The target is a DUF4844 domain-containing protein from Flavobacterium, possibly just one domain of it. The site is mostly helical, with some loops, and mixes acidic and hydrophobic side chains.

Target sequence: MSKKEDLIIKLLELKSGCKFERNESLFYSGISDNALKMHLNKLLNNSIDDFIFKIKNGADKIEFQKLIEKGVNQFNSFNLDTEERERICLYYEEIMDIIKLESSDGILNKWMYGFDF

Starting binder, a two-helix minibinder of 66 residues: MKEEFKSIVYRQHWEALRALNRLAAELVKLKDSPGVYEELKRIYFQAKKDIHKFFKEIIKEFNRLN

Folding the sequences together gives this model.
């Protein structure tokens, strides 16, 4: 079984789902503004496509981490609160689990809270 | 050494949050006991807040001392 094919299948499953929906198992309220929710879904799905492309081309850890950084920065213009920023980070942690990337080496942490001290 | 320590801390931060998320799924099962549910939910969110503070402070102090 191809390792790449397995990862791509799992990423496509994540892409096909309705994201930013209410999820009581995370105490997540969901986004009530449908236009915003659809826009954030589109941005996250574009990120997932970037990961799929990099998997097909044999990317390394650093390249995947750059995709995470590029991905979260798409959301900077929306004035999202901490709950939404955490939810976004959890989606990227899901992507990392799928592609077997052990850590973002602080990229998600710094984006969420501004750890730059 | 310095980057290895920070990398471990950053990773353990998200592992701790994931463990709390698994607990959240169990707490939701208690919604039919409203007094218990609301108090445990409050404690859960306080714990999450404390986890974020703890990991932020460790990185901050490590950077200040190095």
């Amino acid at each position: 079984m191809s390792k790449k094919e397995d990862l791509i299948i799992k990423l496509l499953e994540l892409k096909s789902g309705c994201k930013f929906e209410r999820n009581e198992s995370l105490f997540y309220s969901g986004i009530s503004d449908n236009a915003l929710k659809m826009h954030l879904n589109k941005l996250l799905n574009n990120s997932i496509d970037d990961f799929i492309f990099k998997i097909k081309n044999g990317a390394d850890k650093i390249e995947f981490q750059k995709l995470i950084e590029k991905g979260v920065n798409q959301f900077n213009s929306f004035n999202l609160d901490t709950e939404e920023r955490e939810r976004i980070c959890l989606y990227y942690e899901e992507i990392m689990d799928i592609i077997k990337l052990e850590s973002s080496d602080g990229i998600l942490n710094k984006w969420m809270y501004g750890f730059d001290f | 050494m310095k980057e290895e320590f920070k990398s471990i801390v950053y990773r353990q931060h998200w592992e701790a949050l994931r463990a709390l998320n698994r607990l959240a799924a169990e707490l939701v099962k208690l919604k039919d006991s409203p007094g218990v549910y609301e108090e445990l939910k409050r404690i859960y969110f306080q714990a999450k807040k404390d986890i974020h503070k703890f990991f932020k402070e460790i990185i901050k102090e490590f950077n200040r001392l190095n």

All structures here are computed, as is every verdict on whether binding rises, falls or holds. Mutations are always in the binder, and each mutant is built from and compared with the best design so far.

## Mutant 1: R18K, P34E, K56L

R18 forms salt bridges with target E93 and D97, P34 has no lasting contact, and K56 rests on target F115 and F117. In this binder, the three mutations boost predicted binding and are carried forward. K18 keeps both bridges, E34 stays clear, and L56 adds target Y113. Leucine plausibly suits that aromatic patch better, though its effect isn't isolated.

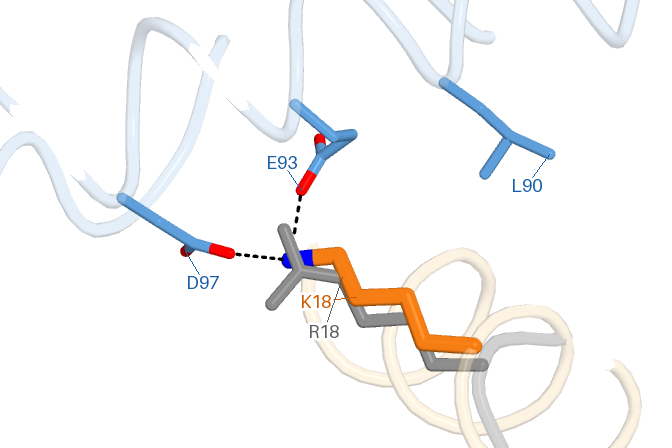
R18K beside target L90, E93 and D97, with the old side chain gray, the new one orange and target residues blue. In every panel, a dashed line is a polar contact in that particular model; the description keeps to bonds found in a majority of the models.

## Mutant 2: A25F, K41M

A25 makes a backbone hydrogen bond with target S25, and K41 lies against target F27. For this variant, predicted binding strength shrinks. No reliable complex emerges; phenylalanine may crowd the target, but K41M could also be responsible.

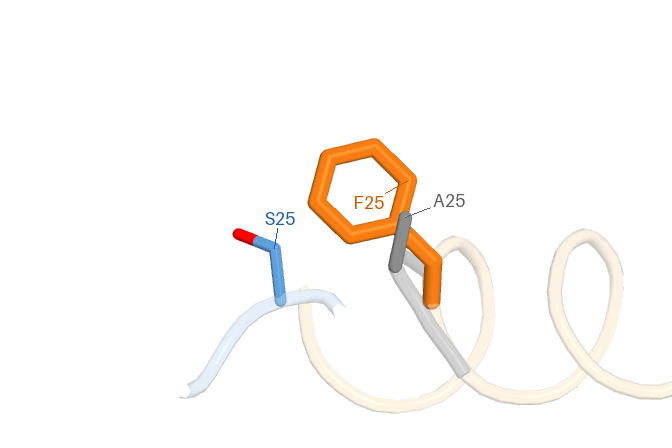
A25F near target S25, with the variant overlaid on the earlier design's pose.

## Mutant 3: W14K, L56I

W14 nestles among target C89, L90, E93, L108, N109 and M112, hydrogen-bonding to N109. L56 covers the aromatic patch. For modelled binding, the pair is very harmful, leaving the pose uncertain. I suspect W14K, since lysine cannot replace a broad ring in a largely hydrophobic pocket.

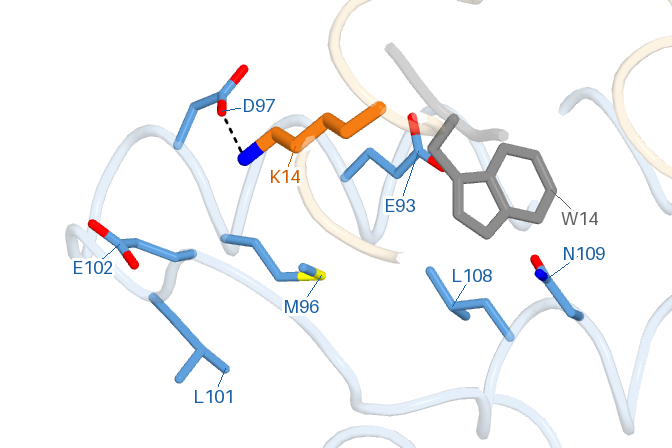
W14K with target E93, D97, L108 and N109.

## Mutant 4: Y37V, H52W, L56I

Y37 touches target F27, H52 hydrogen-bonds to target E86 and Y113, and L56 sits on the aromatic patch. With these mutations, the binder's predicted grip stays about as it was, and they aren't kept. V37 loses contact and I56 drops F115, while W52 gives up E86, retains Y113 and reaches N109 and M112. Gains may offset losses. That L56I is tolerated here further implicates W14K in mutant 3.

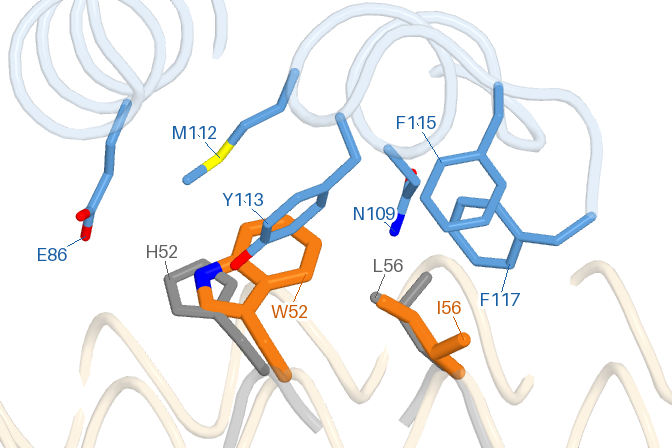
H52W and L56I with target E86, N109, M112, Y113, F115 and F117.

## Mutant 5: K18R, A25F, L27K

K18 pairs with target E93 and D97, A25 meets target S25, and L27 leans on target F27. Carrying these mutations, the binder is expected to interact more weakly, and its placement is unclear. Arginine made both bridges in the starting design, so the recurring A25F or the charge at 27 is the likelier cause.

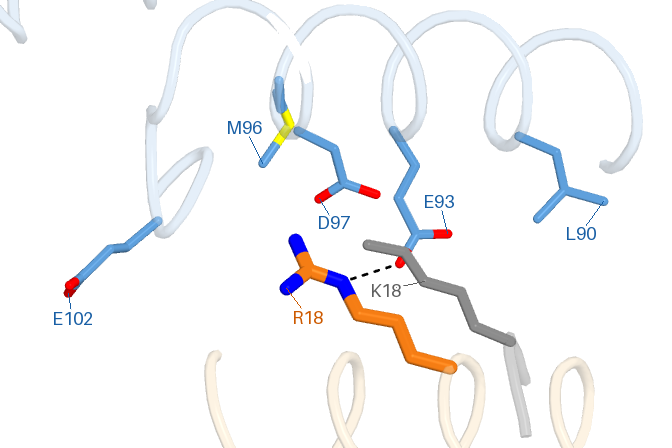
K18R with target L90, E93 and D97.

## Mutant 6: K18Q

K18 bridges target E93 and D97. In this binder, K18Q sharply reduces predicted binding, with no trustworthy pose. Glutamine is polar but neutral, so this acidic pair apparently wants a positive charge.

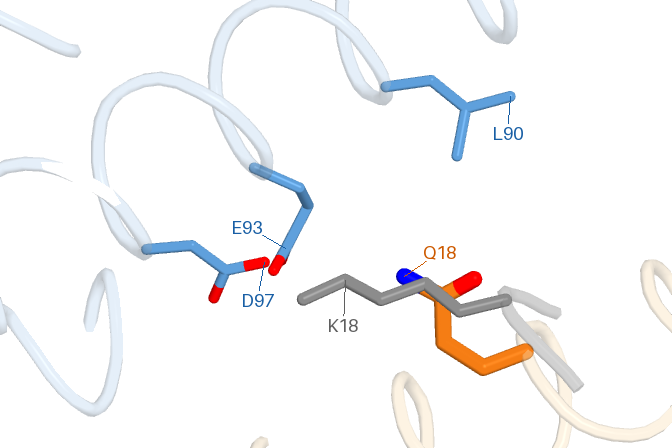
K18Q with target L90, E93 and D97.

## Mutant 7: R11S, K41Y

R11 lies along target E102 and S103, and K41 against target F27. For this variant, computed binding strength falls and the docking is uncertain. Serine may be too short to reach the acidic loop, though tyrosine could also crowd F27.

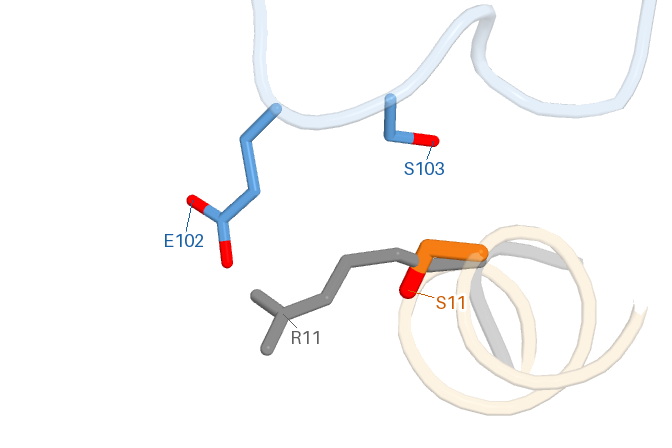
R11S beside target E102 and S103.

## Mutant 8: Y10R, Y37W, K48Q

Y10 covers target D105, G106, N109 and F117, Y37 touches target F27, and K48 forms a salt bridge with target E86. For predicted binding, the combination is severely damaging. No dependable pose remains, and the lost ring, added bulk and lost charge could each contribute.

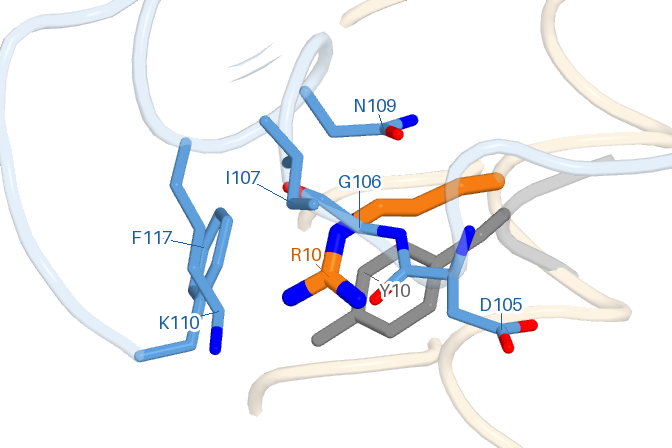
Y10R near target D105, G106, N109 and F117, with the variant overlaid on the earlier design's pose.

## Mutant 9: S7K, W14R

S7 hydrogen-bonds to target D105, and W14 fills its pocket. The binder takes a positive charge at both positions, and its modelled grip loosens greatly. The arrangement is unresolved, but as with lysine, arginine probably makes a poor substitute for tryptophan's packing.

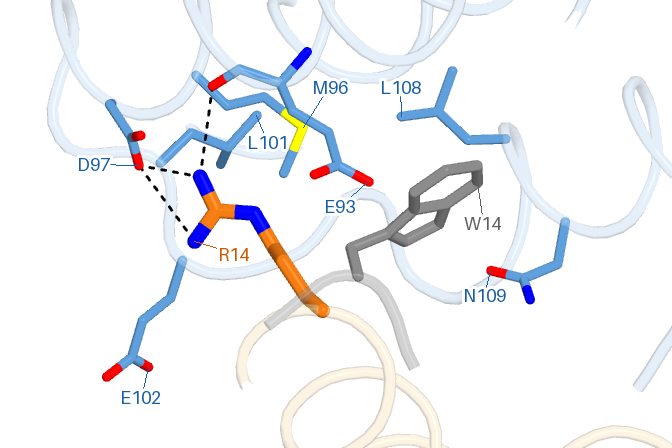
W14R with target E93, D97, L108 and N109.

## Mutant 10: N21I

N21 rests against target L26. Carrying N21I, the binder forms a far stronger predicted interaction, and this becomes the best design so far. I21 packs against target L90, which W14 no longer touches, and binder Y37 gains a hydrogen bond to target E24. Replacing a polar amide with a hydrocarbon beside leucine likely improves hydrophobic burial.

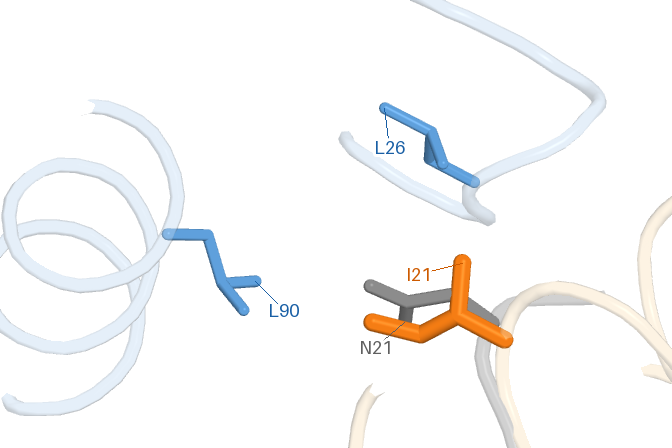
N21I with target L26 and L90.

## Mutant 11: Y10L, W14S, E15H

Y10 lies over target D105, G106 and N109, W14 occupies its pocket, and E15 sits near the like-charged target E93 and D97. In this binder, the trio greatly reduces predicted binding and leaves no convincing pose. Losing both aromatic rings probably swamps any relief of charge repulsion.

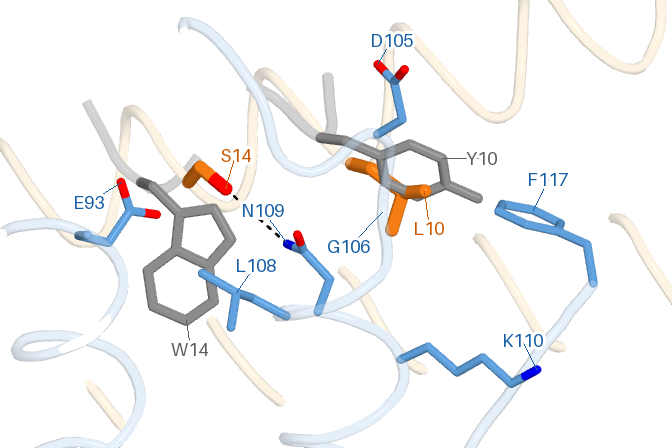
Y10L and W14S with target E93, D105, G106, L108 and N109.

## Mutant 12: Y44M

Y44 packs against target F27. For the Y44M variant, expected binding strength declines. M44 still touches F27, but binder I21 shifts from target L90 to L26. A flexible chain may support this corner less well than a ring.

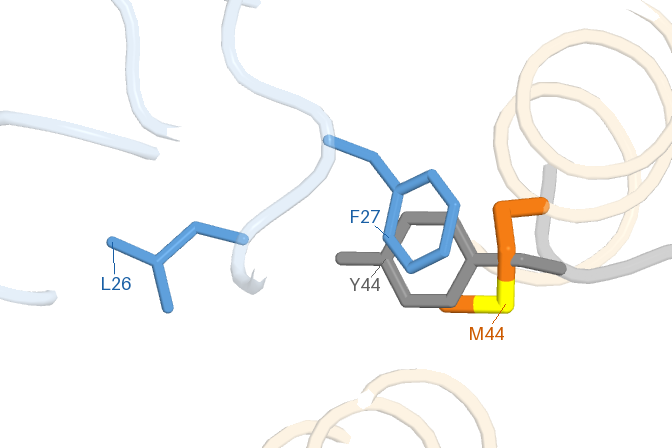
Y44M with target L26 and F27.

## Mutant 13: Y10N, F55D

Y10 covers target D105, G106 and N109, while F55 contacts target N109, Y113 and F117. For computed binding, the pair is very harmful, and the binder cannot be placed reliably. Small polar replacements presumably forfeit packing, and aspartate brings charge to an aromatic surface.

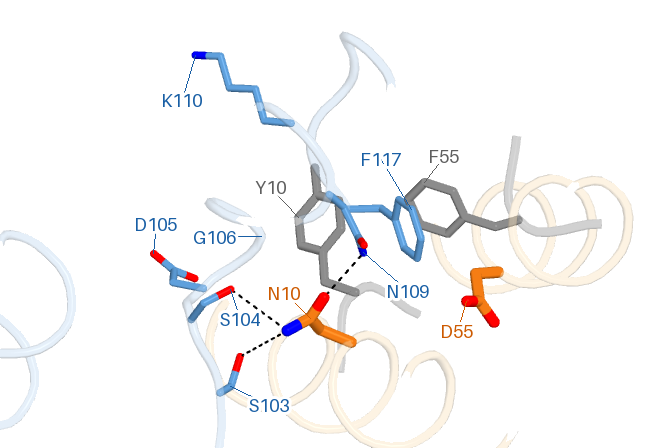
Y10N and F55D with target D105, G106, N109 and F117.

## Mutant 14: W14L, A25S, L56M

W14 fills its pocket, A25 grazes target S25, and L56 touches target Y113 and F117. Altered at all three, the binder has a much looser predicted grip and an uncertain pose. Although W14L isn't isolated, hydrophobicity alone seems insufficient: leucine lacks tryptophan's size and hydrogen-bond donor.

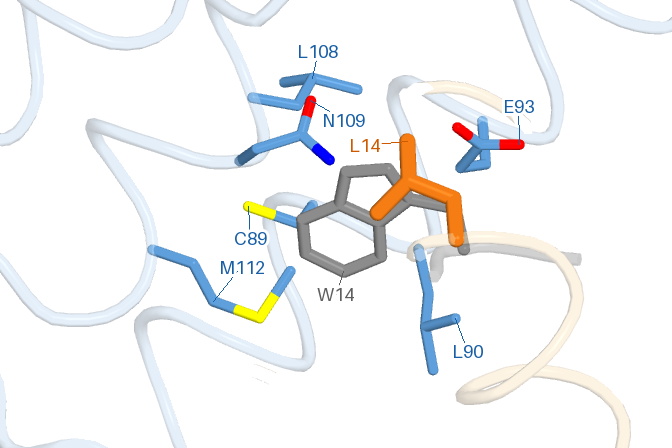
W14L with target C89, L90, E93, L108, N109 and M112.

## Mutant 15: H52R

H52 hydrogen-bonds to target E86 and Y113. Carrying H52R, the binder is predicted to interact more weakly. R52 forms salt bridges with target E83 and E86 and packs on M112 and Y113, but loses the hydrogen bond to Y113. Histidine and tryptophan both make that bond, so it may matter more than added charge.

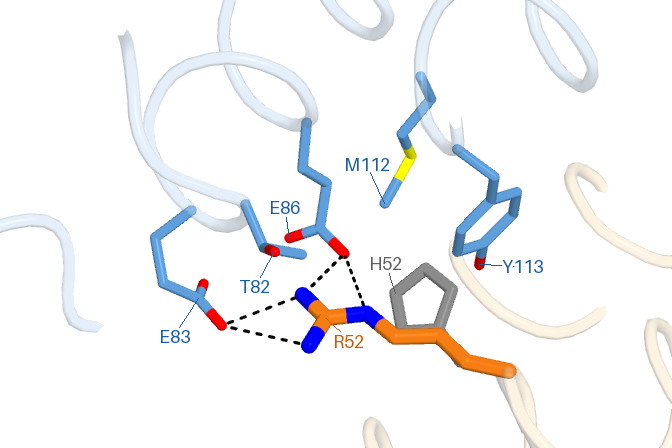
H52R with target E83, E86, M112 and Y113.

## Mutant 16: K6S

K6 hydrogen-bonds to the backbone of target F117. In this binder, K6S sharply lowers predicted binding, and no clear pose survives. Serine probably cannot reach, although one bond hardly explains so large a drop.

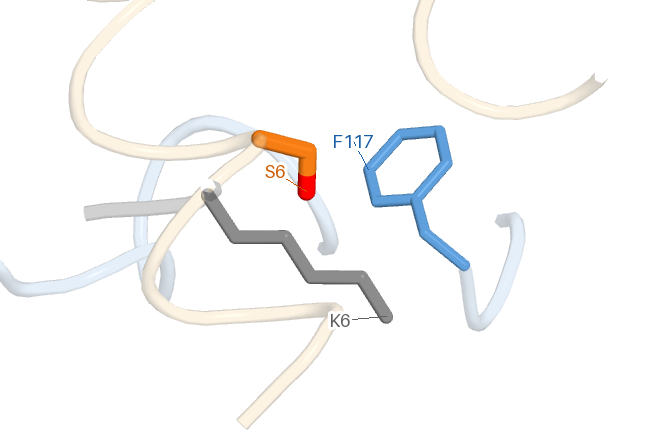
K6S near target F117, with the variant overlaid on the earlier design's pose.

## Mutant 17: F55H

F55 packs against target N109, Y113 and F117. For the F55H variant, predicted binding strength roughly persists, and F55 stays. H55 keeps Y113 and hydrogen-bonds to N109, perhaps compensating for the lost F117 contact.

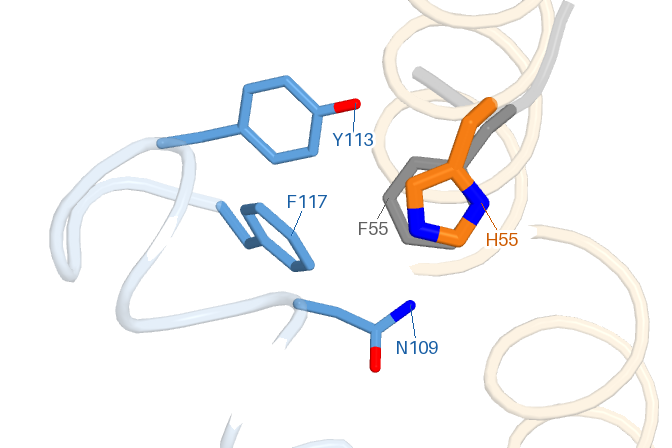
F55H with target N109, Y113 and F117.

## Mutant 18: F55L

The same phenylalanine, spanning target N109, Y113 and F117, now becomes leucine. For modelled binding, F55L is highly detrimental. L55 makes no lasting contact, and binder W14 loses its hold on target N109. Taken with histidine's result, this suggests a flat ring matters more than hydrophobicity.

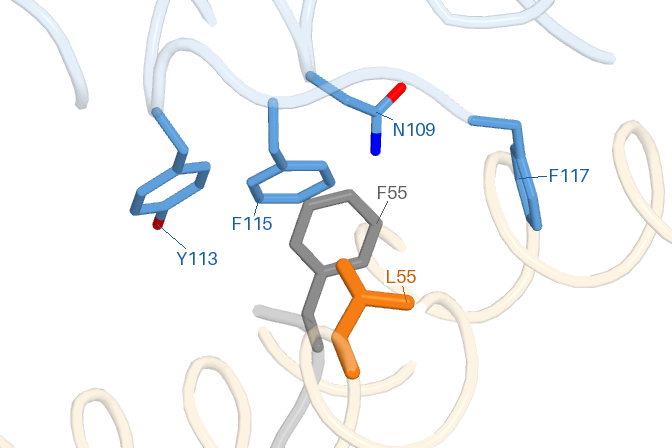
F55L with target N109, Y113, F115 and F117.

## Mutant 19: M1S, I59M

M1 has no stable contact, and I59 touches target F117. These mutations tighten the binder's predicted grip, and both are kept. S1 remains free and M59 still touches F117, while binder L17 gains target L90 and H52 packs against target E86. Methionine may fit the ring better, but the contacts don't settle which mutation helps.

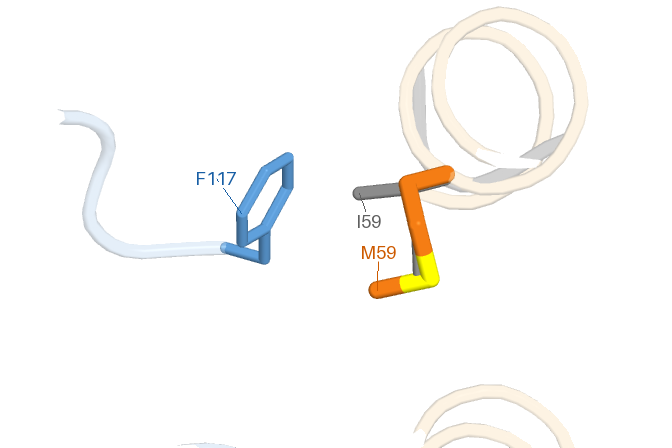
I59M beside target F117.

## What the target wants

The overall best is mutant 19, carrying M1S, R18K, N21I, P34E, K56L and I59M. It is predicted to bind far better than the start, with a confidently modelled interface.

Final sequence: SKEEFKSIVYRQHWEALKALIRLAAELVKLKDSEGVYEELKRIYFQAKKDIHKFFLEIMKEFNRLN

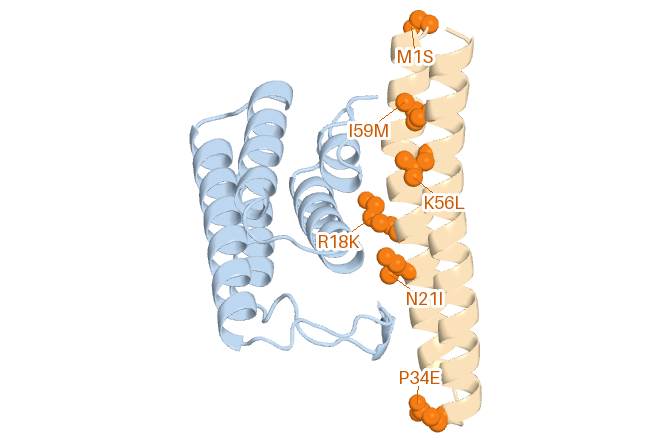
The final complex, with the target pale blue, the binder pale orange and side chains that differ from the start as orange spheres.

On the binder's first helix, the predictions favor tryptophan at 14 in the pocket around target L108, N109 and M112, and tyrosine at 10 beside it, though neither was changed alone. Single mutations support hydrophobic isoleucine at 21 against target L90, a positive charge at 18 for target E93 and D97, and lysine at 6 reaching the backbone of target F117.

On the second helix, they favor tyrosine at 44 against target F27, a ring at 52 that hydrogen-bonds to target Y113, and phenylalanine or histidine at 55. Hydrophobic side chains at 56 and 59 appear to suit the aromatic patch around target F117.

They argue against trading these rings for aliphatic or charged side chains, neutralizing 18, shortening 6 and, less certainly, adding bulk at 25. Extra salt bridges, as at 52, need not improve predicted binding.